The starting design is a 72-residue minibinder that lays two helices against streptothricin hydrolase.

Target sequence: MNILIDVQNEYFAGKLKVTYPNPSNSLNNILKVMDYAKENNIIIIVVQHTSLWGETFVKGTKEWEIHLEILKKHYDYIIEKNKPSSFHKTNLEEILKKENIAGIVISGYMTQMCCDTTARVAFHKNYVVEFLSDATGTVDVQNYAGTITSKELHNATLITQSLKFSHVLSSDEWMGIKK

Starting design: NLYFARQNLRNLKEMLGRLESSYAKVKAEGPTKPNVRAARRDSMAIRRVRRAIRRAKREVRRAAREAGEPAD

The predicted pose of the binder on its target:
């Protein structure tokens, strides 16, 4: 089953523009994965984030909307969340059980936040997790703990994921495309 | 490094075990339309993980040679 996490306009044209991997490339990879999933009868869940009290992901704004190219394609479910885990106070696990899902495929944004959190929760719930390295992405971050580039943060998250929680692979590897 | 190569192989084997258990359970429930679809998804994931295990086994052997240790 494919989970498309928070593929919303905020990450392309809003305050949190994704910079690594190139967001046009990661979006294109998400779209290819959606087509492959449809052709192979693999379930697609779209996850939409809504902030309850912030300046990003504000419900009803253009930035909050799912990216139009995602909405044009087939998907089986859409769920709304207000915390990083796609499981928190959602029907995600009900869908997983109903559909007899053993494995979850992670794509979307941001790599170290909603993608990472959802992958780790899924792991602890005994799901097999595949984490798509070129269909995820993030931004540069600076706070009191330090400064990190989007590339460093993305790669650090993928490395940490592969230590225990998920199998990290490219979208082409997942689709069985040899290079 | 050999430690991380071995860890990766162990994690992939654990993933395979969970997928094979799911596949066996779904097959035992019979060939309903939902069960046939679930078994197909499980078999696709099993093939991917088995390929990853073959690559991980090669990496363990390579890392063991570089460290001057047995592969396992």
């Amino acid at each position: 089953m494919n989970i498309l996490i928070d593929v919303q306009n905020e990450y392309f044209a809003g305050k949190l523009k994704v910079t690594y991997p190139n967001p046009s490339n990661s979006l294109n990879n998400i779209l290819k994965v959606m087509d492959y999933a449809k052709e192979n009868n693999i379930i697609i869940i779209v996850v939409q984030h809504t902030s309850l009290w912030g300046e990003t992901f504000v419900k009803g704004t253009k930035e909050w909307e799912i990216h139009l190219e995602i909405l044009k394609k087939h998907y089986d479910y859409i769920i709304e969340k207000n915390k990083p885990s796609s499981f928190h106070k959602t029907n995600l696990e009900e869908i997983l059980k109903k559909e007899n899902i053993a494995g979850i495929v992670i794509s979307g944004y941001m790599t170290q936040m909603c993608c990472d959190t959802t992958a780790r929760v899924a792991f602890h719930k005994n799901y097999v997790v595949e984490f798509l390295s070129d269909a995820t992405g993030t931004v540069d971050v600076q706070n009191y703990a330090g400064t990190i580039t989007s590339k460093e943060l993305h790669n650090a998250t993928l490395i940490t994921q592969s230590l225990k929680f998920s199998h990290v692979l490219s979208s082409d590897e997942w689709m069985g495309i040899k290079k | 490094n050999l430690y991380f190569a071995r860890q990766n192989l162990r994690n992939l084997k654990e993933m395979l075990g969970r997928l094979e258990s799911s596949y066996a359970k779904v097959k035992a429930e019979g060939p309903t339309k939902p069960n046939v679809r679930a078994a197909r998804r499980d078999s696709m994931a099993i093939r991917r993980v088995r390929r990853a295990i073959r690559r991980a086994k090669r990496e363990v052997r390579r890392a063991a040679r570089e460290a001057g240790e047995p592969a396992d």

Every structure here is modelled, and every verdict on binding is a prediction rather than a measurement.

On the binder's first helix, Leu12, Met15, Arg18 and Leu19 cover a target patch formed by Val128, Ser166 and His167. Phe4 and Asn11 meet the target's Leu163, and Glu14 pairs with its Lys164. On the second helix, Arg41 and Met44 rest against target Ile42, while Arg48 forms a salt bridge with target Glu130 and leans on Trp174.

Trial 1 combines S22W and R48Y, and the predicted effect on affinity is detrimental. Ser22, on the first helix, only grazes target Ala102, whereas Arg48 has a charge pairing that tyrosine cannot reproduce. That loss is a plausible cause, but the variant has no reliable pose to confirm it.

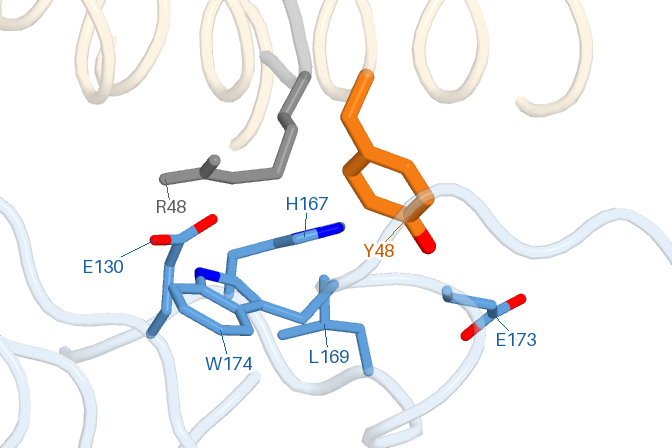
R48Y near target Glu130 and Trp174, with the old side chain gray, the new one orange and target residues blue. Throughout, dashed lines are the polar contacts of just the one model drawn; only those that persist from model to model count as bonds in the text.

Trial 2 makes M15T and R37H, after which computed affinity stands about level with that of the running best, still the starting design. Met15 spans target Val128, Ser166 and His167, and Arg37, on the second helix, just reaches target Glu99. The new contacts are uncertain, so the tolerance of a shorter side chain at 15 goes unexplained.

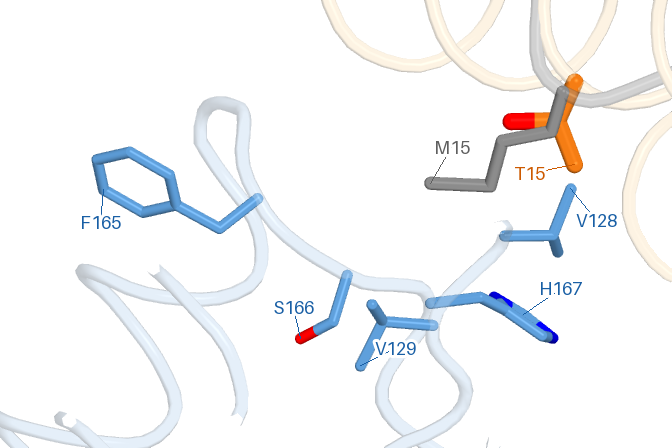
M15T beside target Val128, Ser166 and His167.

Under L12Q, R18Y and R48A, in trial 3, the interface is expected to become neither much stronger nor much weaker. The old side chains meet target His167, Val128 and Glu130 respectively, and the new ones cannot be placed with confidence. Alanine forms no salt bridge, so here the loss of Arg48 is either affordable or offset by the other changes.

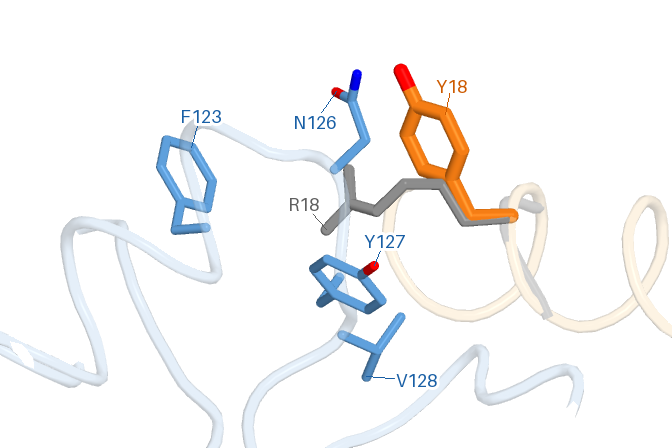
R18Y, laid onto the earlier design's pose, near target Asn126 and Val128.

With P34H and R41F installed in trial 4, the design is predicted to be a far superior binder. Arg41 lies on target Ile42 and Ile101 and hydrogen-bonds to the backbone of Glu99; Phe41 instead settles against Ile42, Gly103 and Val105, a nonpolar surface that suits an aromatic ring. Earlier on the second helix, Pro34 has no steady partner, while His34 touches target Lys98 and hydrogen-bonds to Glu99.

The binder's Arg37 also gains a salt bridge to target Asp76, and its Arg40 a hydrogen bond to the backbone of target Asn40. Neither change can be credited alone, and both pass into the new running best.

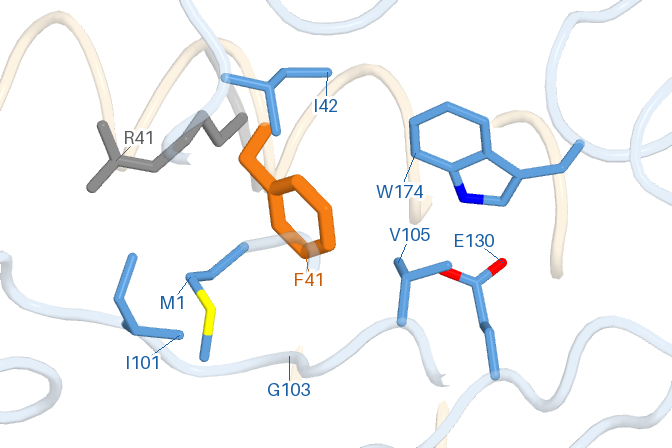
R41F among target Ile42, Gly103 and Val105.

Trial 5 introduces H34Y and R55D, and what they do to predicted binding is weaken it greatly. His34 bonds to target Glu99, and Arg55, late in the second helix, pairs with target Glu173. Tyrosine may fit poorly, or aspartate may be repelled by the glutamate, though no dependable pose supports either reading.

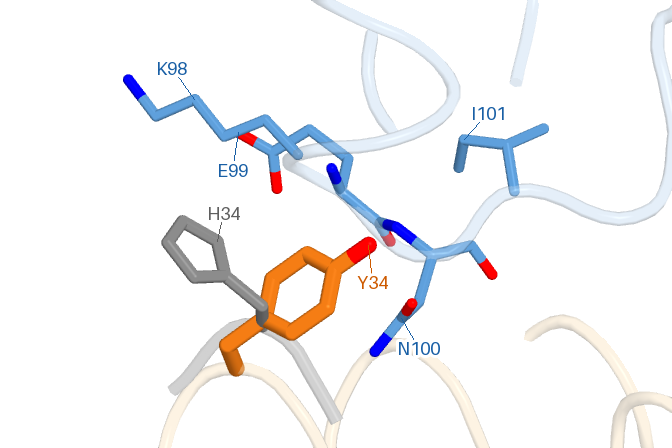
H34Y, laid onto the earlier design's pose, beside target Lys98 and Glu99.

In trial 6, the computed effect of L12F, E14R and L19K on affinity is severely detrimental. The leucines cover target His167 and Val128, and Glu14 pairs with target Lys164. The new arrangement is unresolved, but arginine would face a like charge, and lysine would bring a charge to a nonpolar patch.

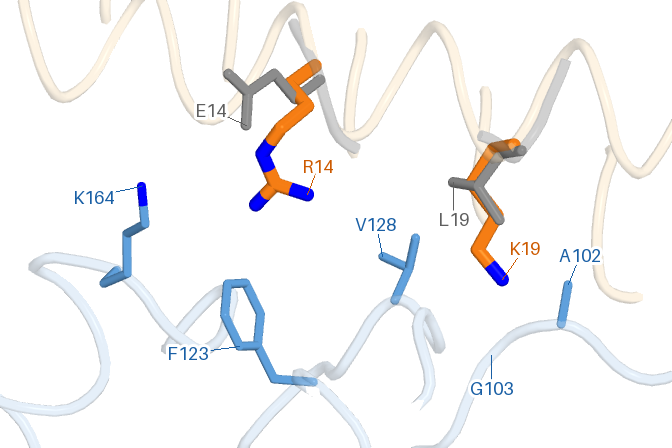
L19K and E14R with target Val128 and Lys164.

After R48V and A52L, in trial 7, predicted affinity stands far below that of the running best. Valine cannot replace the bridge from Arg48 to target Glu130, and one turn along the helix, leucine adds bulk where Ala52 brushes target His167. Lost pairing and crowding are both possible, and the variant's pose is too uncertain to distinguish them.

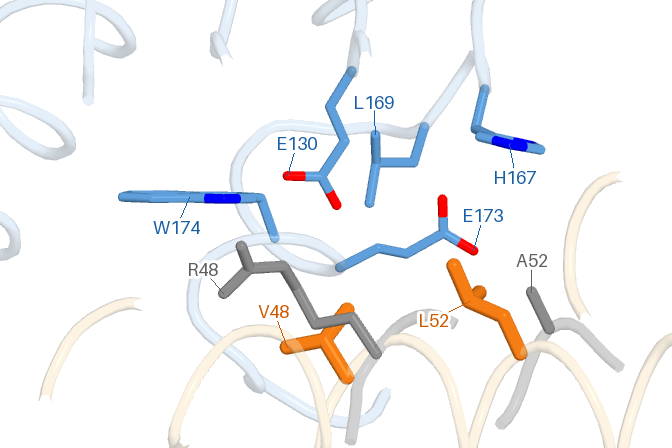
R48V and A52L near target Glu130, His167 and Trp174.

Under S22H and R40H, in trial 8, the modelled interface becomes stronger. Where Ser22 scarcely reaches target Ala102, His22 rests against it and hydrogen-bonds to both the side chain and backbone of target Asn100. His40 gives up the arginine's hydrogen bonds to target Asn40, and the binder also loses its contacts with target Asp76 and Tyr36. The bonds at Asn100 plausibly outweigh these losses, and both changes are carried forward.

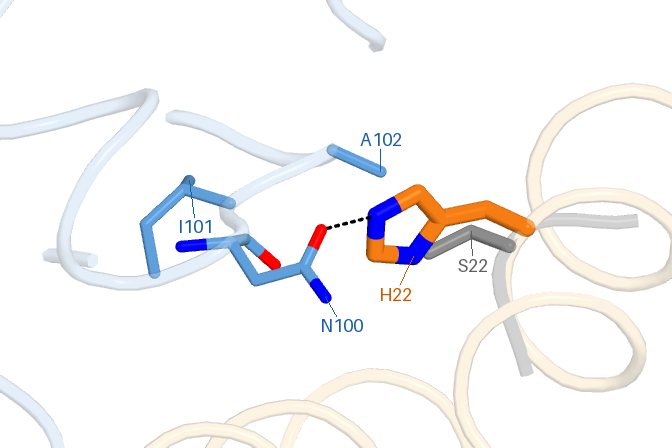
S22H beside target Asn100 and Ala102.

With R18F, H22Y and A52Q installed, trial 9 is expected to give a far inferior binder. Phe18 loosens the contact that arginine makes with target Val128, while Gln52 comes closer than alanine to target His167. Tyr22 stays on target Ala102 but trades the bonds to Asn100 for one to the backbone of Asn126, which may be a poor exchange.

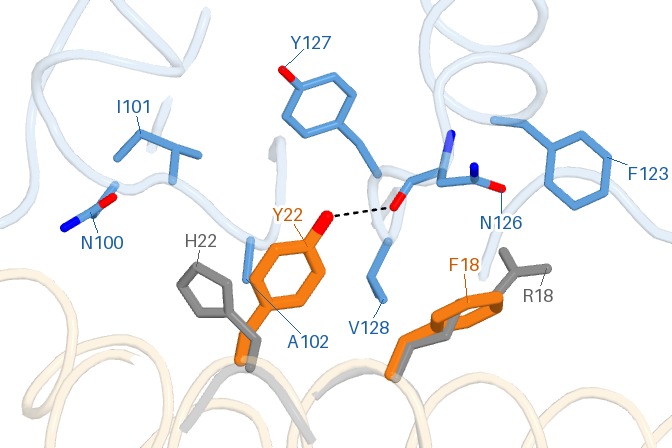
H22Y and R18F with target Asn100, Ala102, Asn126 and Val128.

Trial 10 brings R18I, H34P and R55E, which together are predicted to strengthen binding. Ile18 keeps the contact with target Val128, now as one branched hydrocarbon against another. Pro34 touches target Glu99 without histidine's hydrogen bond, and Glu55 abandons a contact with target Glu173 that is by now marginal.

The nonpolar match at 18 may explain the gain, though the contacts do not settle it. The result also suggests that neither His34 nor a positive charge at 55 is essential. This variant becomes the running best.

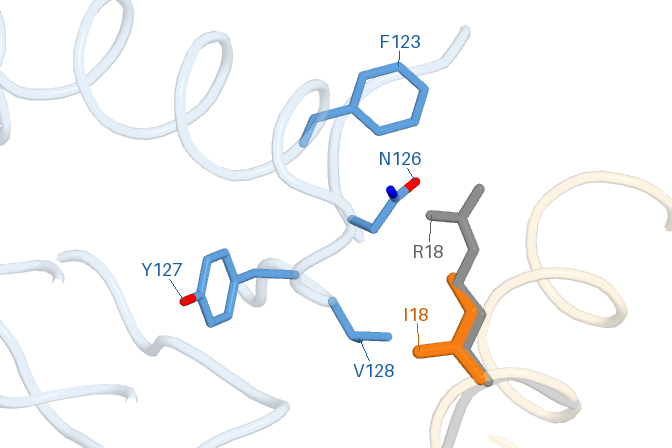
R18I beside target Tyr127 and Val128.

Trial 11 pairs N11Y with R48I, and the expected effect on affinity is strongly detrimental. Ile48 still touches target Trp174 but cannot pair with Glu130. Tyr11 exchanges asparagine's hydrogen bond to the backbone of target Leu163 for one to Lys164, which loses its salt bridge with binder Glu14. A new bond from Arg51 to the backbone of target Glu173 apparently fails to compensate.

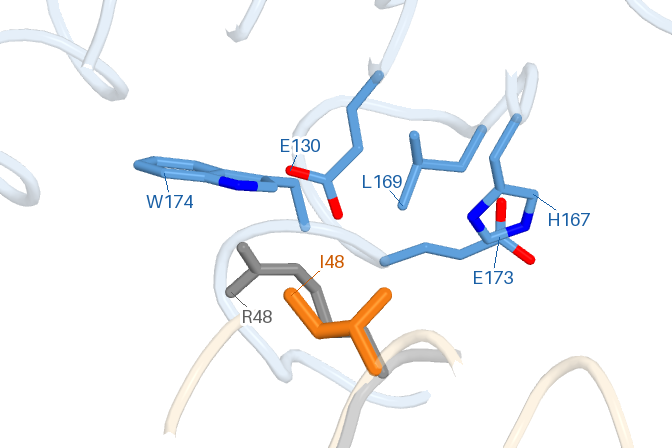
R48I near target Glu130 and Trp174.

After R37T and R48S, in trial 12, computed affinity falls far below that of the running best. Arg37 at this stage lies across target Asn41 and Ile43 and pairs with Glu99, whereas Thr37 only skims Asn41. Ser48 likewise loses arginine's hold on target Glu130 and Trp174. Both replacements seem too short to keep the packing, and neither carries a charge.

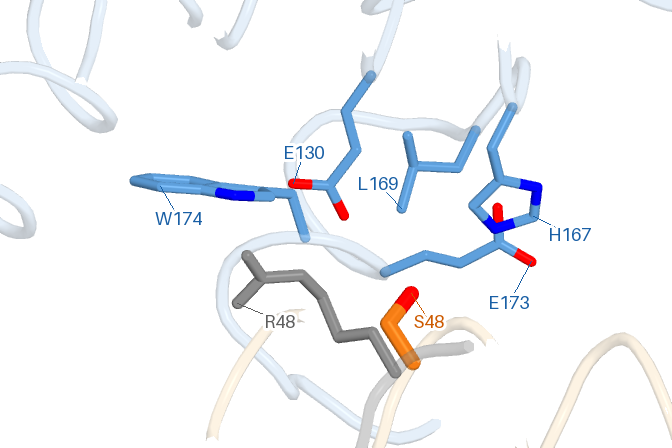
R48S near target Glu130, Leu169 and Trp174.

Under M15H and H22T, in trial 13, the interface is predicted to become much weaker. His15 meets the same target residues as methionine, though a polar ring may suit Val128 less well. Thr22 keeps the contact with target Ala102 but loses the hydrogen bonds to Asn100, a loss that new packing there by binder Val26 seems not to repair.

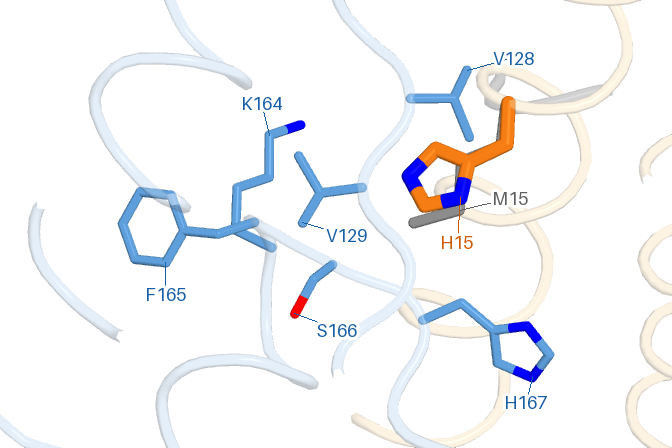
M15H against target Val128, Ser166 and His167.

With L19Q and R48N installed in trial 14, the design is computed to be a far poorer binder. Gln19 stays on target Val128 but brings an amide where leucine offers only hydrocarbon. Asn48 touches target Leu169 and hydrogen-bonds to Glu130 and the backbone of Trp174, and binder His40 and Arg47 add further bonds. These apparently cannot make up for the salt bridge and the leucine together.

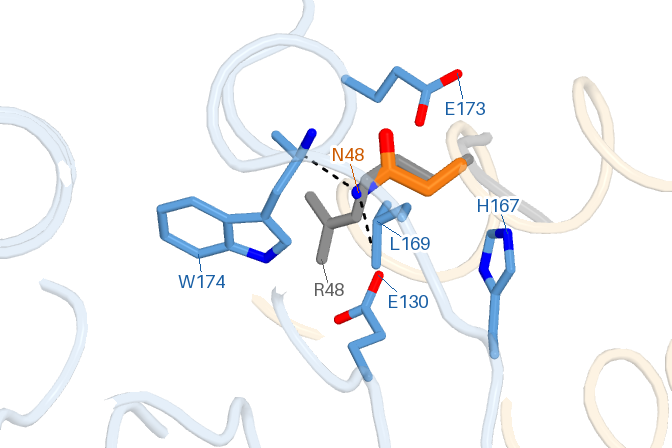
R48N among target Glu130, Leu169 and Trp174.

Trial 15 makes E29R and R51W, and what they do to predicted binding is weaken it. On the first helix, Arg29 hydrogen-bonds to target Asn100 as glutamate does. On the second, Trp51 finds no steady partner where arginine grazes target Glu173, and Pro34 slips away from target Glu99. These small shifts explain the outcome only in part.

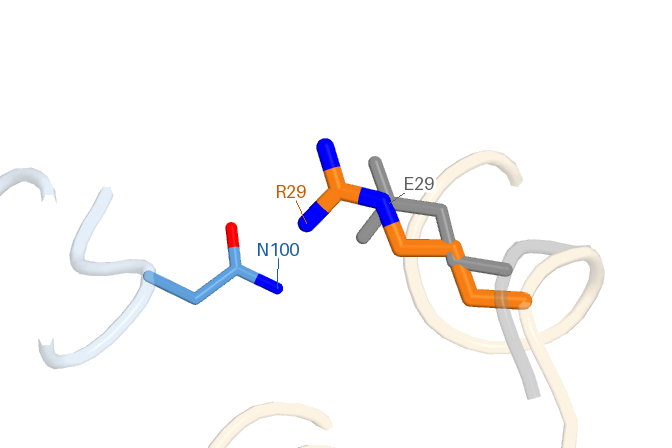
E29R beside target Asn100.

The best design overall is that of trial 10, which is predicted to bind far better than the start and has a confidently modelled interface. It carries R18I, S22H, R40H, R41F and R55E, with position 34 back at proline.

Final design: NLYFARQNLRNLKEMLGILESHYAKVKAEGPTKPNVRAAHFDSMAIRRVRRAIREAKREVRRAAREAGEPAD

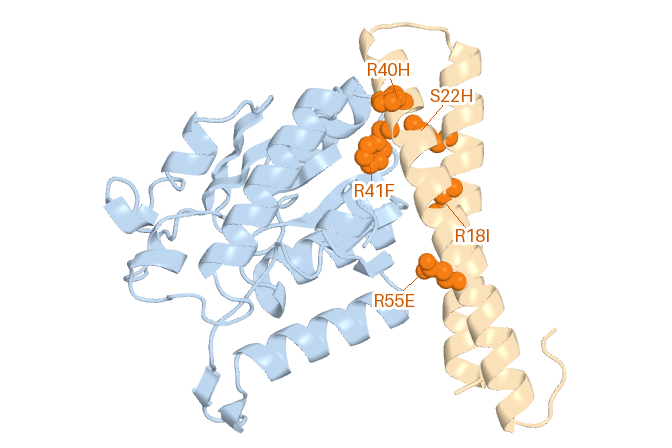
The final complex, with the target pale blue, the binder pale orange and side chains that differ from the start as orange spheres.

Against this target, the predictions favor nonpolar packing flanked by specific polar contacts, although each preference is inferred from changes made in groups. The packing comes from an aromatic ring at binder position 41, against target Ile42, Gly103 and Val105, and from hydrophobic side chains at binder positions 15, 18 and 19 around target Val128. The favored polar pairs, binder first, are His22 with Asn100, Glu14 with Lys164, Arg37 with Glu99, and Arg48 with Glu130.

The predictions disfavor variants that put a polar or charged residue at binder position 19, reverse the charge at 14, or exchange His22 for tyrosine or threonine. Arg48 is also best kept, since every variant lacking it is predicted to bind less well, apart from one alanine variant of the weaker starting design.